# Mutating a nanobody against a leucine-rich repeat protein

The target is a leucine-rich repeat protein from *Perkinsela* sp. CCAP 1560/4.

Target sequence: MSTILFIALHAAESREYSTHDYIRFQRHCMLAVFDLQQTRQSINRMDKTRILRWRDDPFAVCAWRGVTCMYSIVRAIEWDTELSGDHAVRLTWMDVRWLPPTVHRVLIANQFGCKPSPASTRHFPREVTNLRMSCCALFGSIDMTVLPLSLEILDLAGNQFHGELVLANLPRSLVIMNLRRNDFHSVLVDNESLPSNFRQCALCRYQKNRVHVRTVTGAPVDGRVIVERINIFGRVYID

Starting nanobody, numbered sequentially along the chain: EVQLVESGGGLVQAGGSLRLSCVASGISFEDMPLAWYRQPPGNERDWVATIDEPMKAYADSVKGRFTVSRDNAKNTLYLQMNSLEPEDTATYYCWDYDRDIWGQGTLVTVSS

Backbone model:
Amino acid sequence: MSTILFIALHAAESREYSTHDYIRFQRHCMLAVFDLQQTRQSINRMDKTRILRWRDDPFAVCAWRGVTCMYSIVRAIEWDTELSGDHAVRLTWMDVRWLPPTVHRVLIANQFGCKPSPASTRHFPREVTNLRMSCCALFGSIDMTVLPLSLEILDLAGNQFHGELVLANLPRSLVIMNLRRNDFHSVLVDNESLPSNFRQCALCRYQKNRVHVRTVTGAPVDGRVIVERINIFGRVYID
Amino acid sequence: EVQLVESGGGLVQAGGSLRLSCVASGISFEDMPLAWYRQPPGNERDWVATIDEPMKAYADSVKGRFTVSRDNAKNTLYLQMNSLEPEDTATYYCWDYDRDIWGQGTLVTVSS
């Protein structure tokens, strides 16, 4: 049964979701990140990720390394190989479209051995405020009209996102977007719709290719939108 | 009052079989993910098996020998243990993941 259909059926019954409903749903989502629902994968695959700590129970998701729960609800995920040293969760595969909607903070970074996988803005966790998924071999395009409404920080640097970035109808809470080192070729900016607390959107491509920037009115782009370039030594500079 | 009660433990010779039961009162097991854990003498609790229909998962040390199942009509979780080894000696507990409720445990002793 699809996760969307499950939620729709409960909403159609006009009842509140209990804490039990959230816990069950979030566990389903966490297991789906690693495709464990198909049950052919051994615990050895998870052991190589180092995600299981002391119980070896893959279903006890609040006991996973890098996962923080509050009252059994997943609130934070932190899988950054550079921050955790020999305790780091090292992923060879993940499906970030299954990140649970309960999470507020996500840091998944520097997953250099990870298989490229798609990311979809529509599946970003709806309650997230801080979403950082950098250097994770993610690909796709970004649809700003479906960003989570509480989002404050979006960091997707060092991935393979492509296409035109449209900065309009941004969440009012949004402060920073780090989109450096991706494959966006153009940016369309609605200067007047940038949120009042917005500080910066920064982007560049991996190579010297130029990012074309324009505004909906033709006016000069707002200075908070920064387009950078990488020289032949891999250093970032502004033209 | 919500309780989980394990039963079916006992003394068995190596190579033997036992079937453990965990009966819930005050709640229904329907739709709930459930686990078996075990605590060997002098050690911490170790995960044994999980059932979250249709999914079942087992620790490597018991895979192929143990089978977890449930009977919702009887509100009961089962653990069928075959080819028992002395290393399986432990107190066995059932656990309700979502409510964080443990049973009192049932002792299994496997003699060589």

All structures and effects on binding described here are computed predictions, not laboratory measurements.

## 1. Pro33Glu + Asp98Gly

Binder Pro33, in CDR1, rests against target Arg27. Binder Asp98, in CDR3, forms a salt bridge with that arginine, hydrogen-bonds to target His20 and touches target Ile23. The pair of mutations is predicted to be highly unfavorable for binding.

No reliable complex emerges. Losing the salt bridge and loosening the loop with glycine could both contribute. The starting sequence remains the working design.

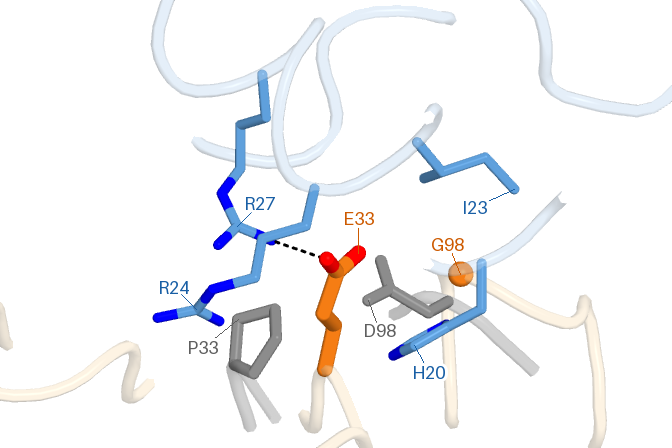
Pro33Glu + Asp98Gly, with old side chains in gray, new ones in orange, and target His20, Ile23, Arg24 and Arg27 in blue. In every panel, a dashed line is a polar contact in that particular model; the discussion ignores those that don't recur across predictions.

## 2. Pro54Ser + Ala57Leu

In the binder's CDR2, Pro54 has no consistent partner, while Ala57 touches target Phe59. This variant is expected to bind more strongly.

Leu57 reaches target Ile43 as well as Phe59, Ser54 makes no lasting contact, and binder Arg99 now meets target His20. Fuller coverage of a hydrophobic patch is a plausible reason, although the two mutations are not separated. Both are kept.

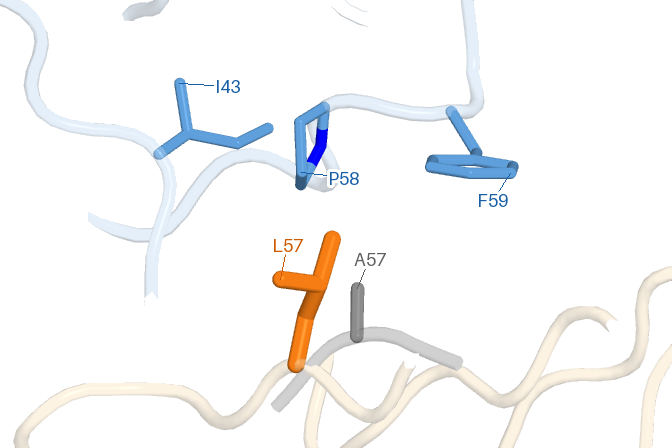
Ala57Leu beside target Ile43, Pro58 and Phe59.

## 3. Asp98Trp

In the working design, binder Asp98 pairs with target Arg27. For Asp98Trp, the predicted outcome is a large loss of affinity.

The nanobody can no longer be placed with confidence. A bulky, neutral indole probably makes a poor substitute for a carboxylate beside arginine, and Asp98 stays.

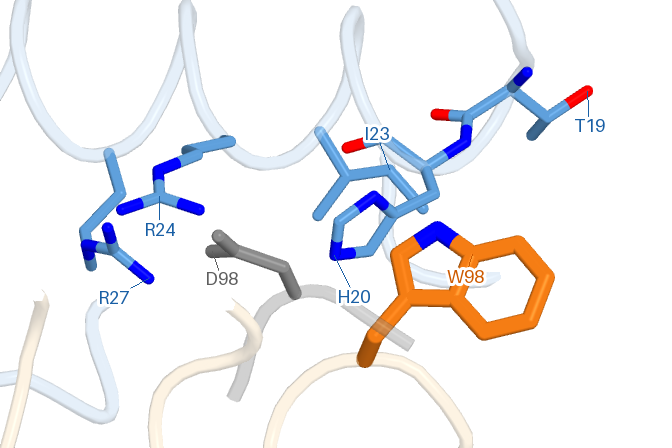
Asp98Trp with target Thr19, His20, Ile23, Arg24 and Arg27.

## 4. Met32Asp

Binder Met32, in CDR1, only grazes target Arg24. If you make Met32Asp, modelled binding goes up.

Asp32 forms a salt bridge with Arg24 and a hydrogen bond with target His20, suggesting that an acid suits this basic helix better than methionine does. Binder Glu30 also pairs with Arg24, and binder Asp100 meets target Ser72, while binder Leu57 slips off target Ile43. The mutation joins the working design.

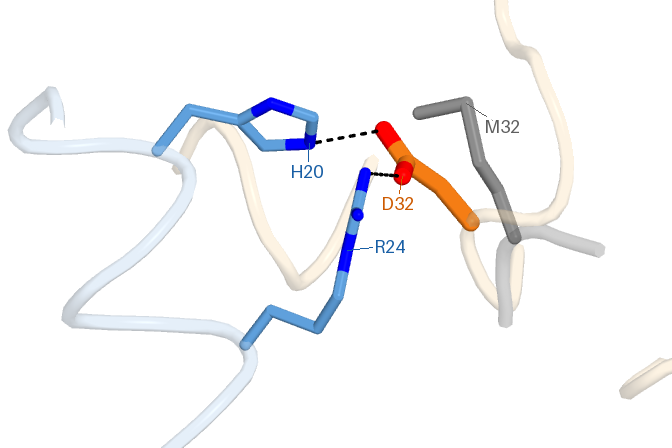
Met32Asp next to target His20 and Arg24.

## 5. Lys56Glu + Asp100Glu

Binder Lys56, in CDR2, makes a backbone hydrogen bond to target Arg40, and binder Asp100, in CDR3, hydrogen-bonds to target Ser72. Together the mutations are computed to be favorable for binding.

Both bonds persist, and the longer Glu100 reaches target Ile23. Binder Leu57 regains target Ile43, although binder Glu30 loses its salt bridge and binder Trp95 and Tyr97 leave target Ala60. The gain may come from the added reach, from removing a positive charge near Arg40, or both. The pair is carried forward.

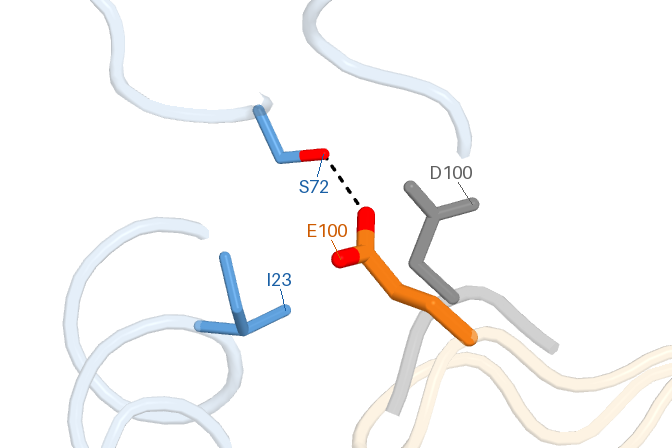
Asp100Glu with target Ile23 and Ser72.

## 6. Arg99Lys

Binder Arg99, in CDR3, lies against target His20. The Arg99Lys variant is predicted to bind about as strongly.

Lysine makes the same contact, so either long, basic side chain seems adequate. The working design keeps arginine.

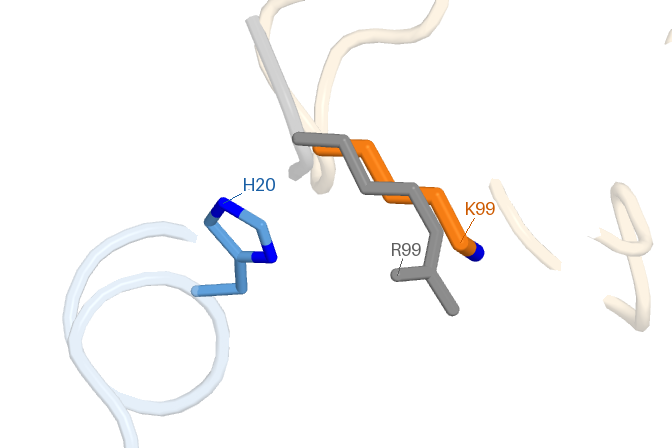
Arg99Lys beside target His20.

## 7. Pro33Ala

Binder Pro33 now touches target Arg27 and Phe59. For Pro33Ala, the computed outcome is a gain of affinity.

Ala33 retains only Phe59, so the contacts do not explain the improvement. Removing proline's ring may let CDR1 settle more comfortably. Alanine is adopted.

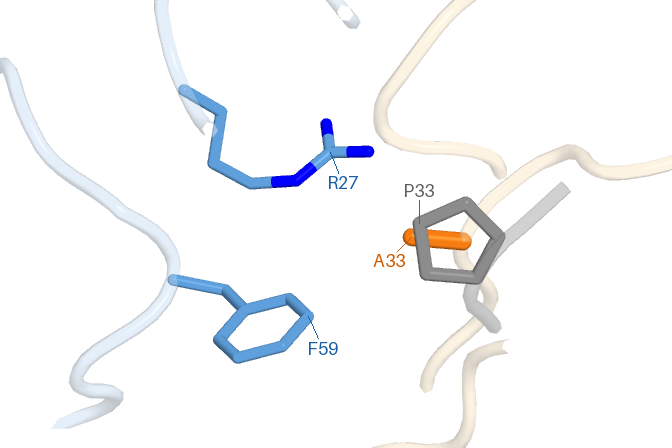
Pro33Ala near target Arg27 and Phe59.

## 8. Met55Asn + Tyr97Phe

Binder Met55, in CDR2, leans on target Phe59. Binder Tyr97, in CDR3, contacts target Phe59 and Asp57 and hydrogen-bonds to the latter. The combination is predicted to be strongly unfavorable for binding.

Asn55 hardly reaches Phe59. Phe97 keeps the ring contacts and adds target Ala60, but lacks the hydroxyl for the hydrogen bond. New bonds from binder Trp47 and Thr50 to target Asp57 apparently do not compensate. Either mutation could be responsible, and neither is kept.

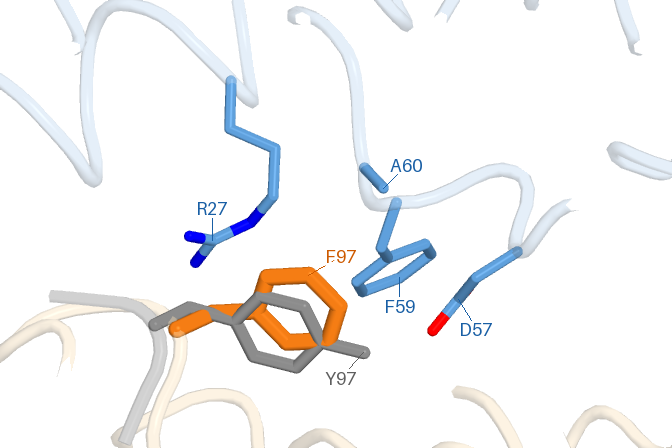
Tyr97Phe among target Arg27, Asp57, Phe59 and Ala60.

## 9. Leu57Ser

Binder Leu57 spans target Ile43, Pro58 and Phe59. The Leu57Ser variant is expected to bind less strongly.

Serine touches only Phe59. Binder Ala33 loses its contact with that ring, while binder Asp52 gains a hydrogen bond to target His28. A small, polar side chain probably leaves too much of the hydrophobic patch uncovered. Leucine stays.

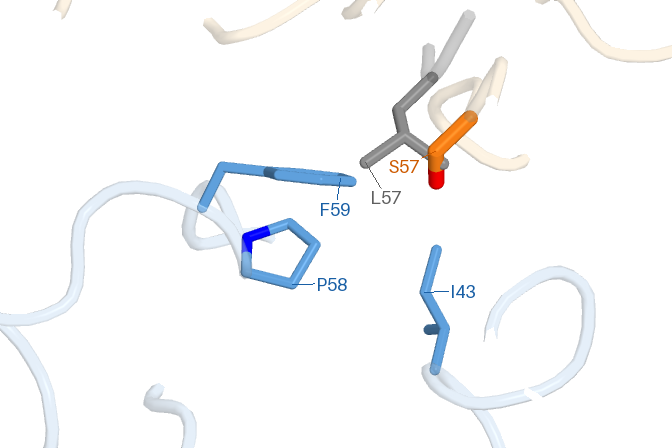
Leu57Ser facing target Ile43, Pro58 and Phe59.

## 10. Met55Pro + Tyr97Ser

Binder Met55 and Tyr97 both contact target Phe59, and the tyrosine also bonds to target Asp57. If you make these two mutations, predicted binding falls sharply.

The model finds no dependable binding arrangement. Serine removes the aromatic ring and proline may distort CDR2, but their shares of the loss are unknown. Both are discarded.

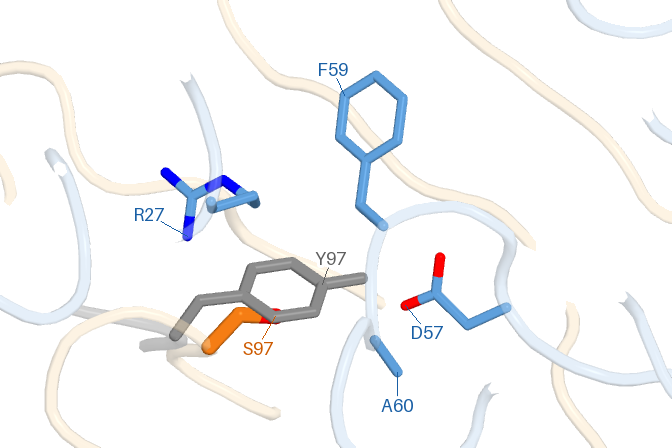
Tyr97Ser with target Arg27, Asp57, Phe59 and Ala60.

## 11. Ala33Leu + Leu57Ile

Binder Ala33 touches target Phe59, and binder Leu57 covers target Ile43, Pro58 and Phe59. This pair is modelled as unfavorable for binding.

Leu33 adds target Arg27, whereas Ile57 loses Pro58. Binder Asp31 gains a salt bridge to target Arg24, and binder Asp52 parts from Phe59. Extra bulk at position 33 or altered branching at 57 may disturb the fit around that ring. The working design is unchanged.

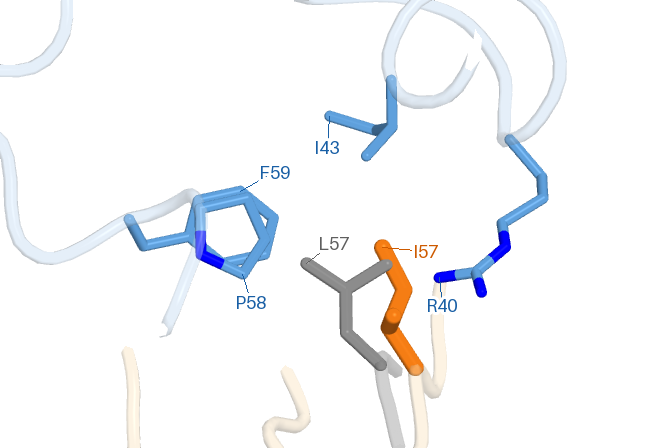
Leu57Ile near target Arg40, Ile43, Pro58 and Phe59.

## 12. Asp52Leu + Asp98Asn

Binder Asp52, in CDR2, sits against target Phe59, and binder Asp98 now forms salt bridges with target Arg24 and Arg27. The predicted outcome is a large loss of affinity.

Leu52 keeps Phe59 and adds target Gln38. Asn98 touches target His20 and hydrogen-bonds to Arg27, but forms neither salt bridge, although binder Asp31 pairs with Arg24. The missing charge is a likely cause, consistent with variants 1 and 3, but Leu52 may contribute. Both aspartates stay.

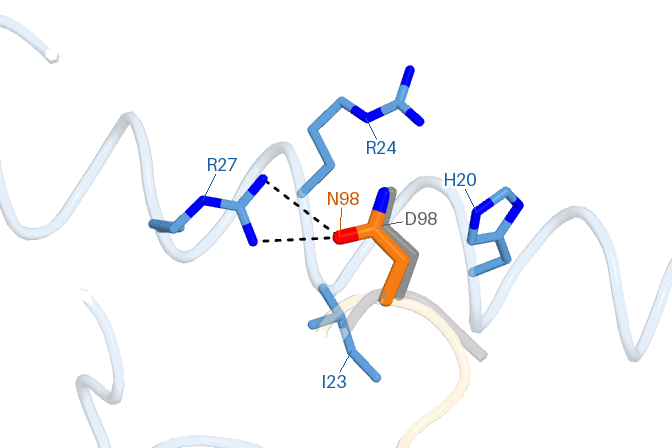
Asp98Asn beside target His20, Ile23, Arg24 and Arg27.

## 13. Glu56Val + Tyr97Phe

Binder Glu56 has a backbone hydrogen bond to target Arg40, and binder Tyr97 bonds to target Asp57. The variant is expected to bind far less strongly.

Both bonds disappear, and binder Tyr37 no longer packs against Asp57. As in variant 8, Phe97 adds target Ala60 while binder Trp47 and Thr50 bond to Asp57. Two large losses sharing Tyr97Phe implicate the hydroxyl, though neither isolates it. The pair is dropped.

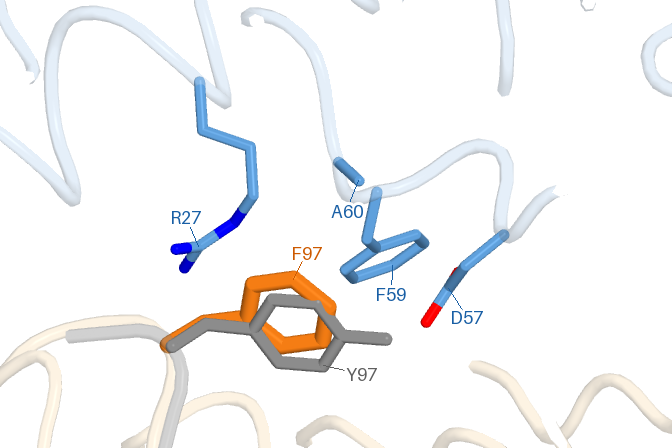
Tyr97Phe with target Arg27, Asp57, Phe59 and Ala60.

## 14. Leu57Ile

Binder Leu57 lies across target Ile43, Pro58 and Phe59. If you make Leu57Ile alone, computed binding stays about the same.

Isoleucine keeps all three contacts, so either isomer seems to fit. This points to Ala33Leu, alone or in combination, as the source of the loss in variant 11. Leucine is retained.

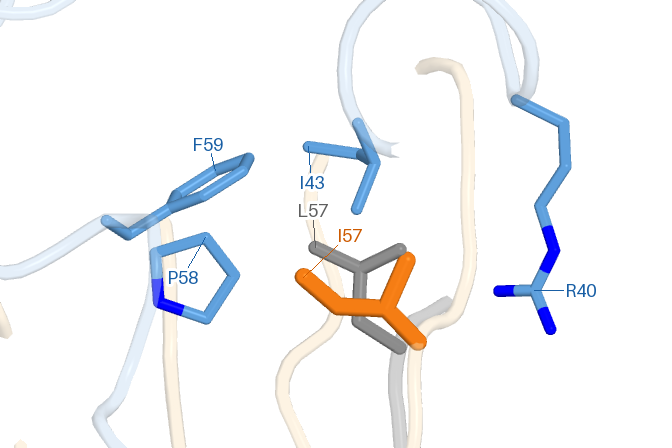
Leu57Ile alongside target Arg40, Ile43, Pro58 and Phe59.

## What the predictions favor

The best design carries Met32Asp + Pro33Ala + Pro54Ser + Lys56Glu + Ala57Leu + Asp100Glu. Its interface is modelled with confidence, and it is predicted to bind far better than the starting nanobody.

Final sequence: EVQLVESGGGLVQAGGSLRLSCVASGISFEDDALAWYRQPPGNERDWVATIDESMELYADSVKGRFTVSRDNAKNTLYLQMNSLEPEDTATYYCWDYDREIWGQGTLVTVSS

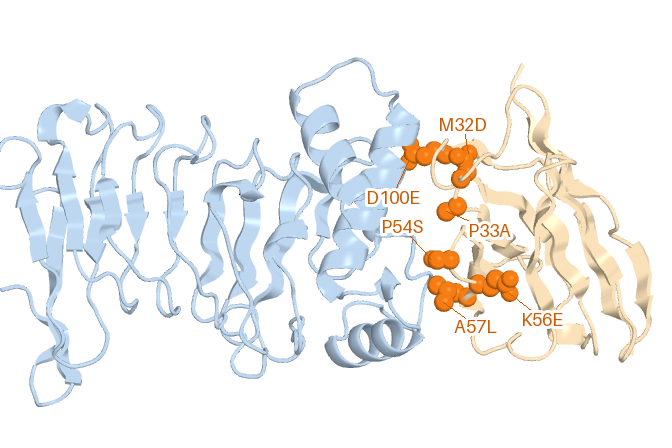
The final complex, with the target in pale blue, the binder in pale orange and the mutated side chains as orange spheres.

Opposite the target's basic helix, the predictions favor acids: binder Asp32 for target Arg24, and binder Asp98 for both Arg24 and Arg27. Nearby, binder Glu100 spans target Ile23 and Ser72, and either arginine or lysine serves at binder position 99.

Around target Phe59, they favor close, largely nonpolar packing from the binder: a small alanine at 33, methionine at 55, and leucine or isoleucine at 57, supported by Thr50 and Asp52. Target Asp57 takes hydrogen bonds from binder Tyr97 and Tyr37, with framework Trp47 alongside, while binder Glu56 holds a backbone bond to target Arg40.

In the binder, the predictions argue against removing the charge at 98, placing a small polar residue at 57, or adding bulk at 33. Replacing Tyr97 also looks costly, although that evidence comes only from variants that alter Met55 or Glu56 as well.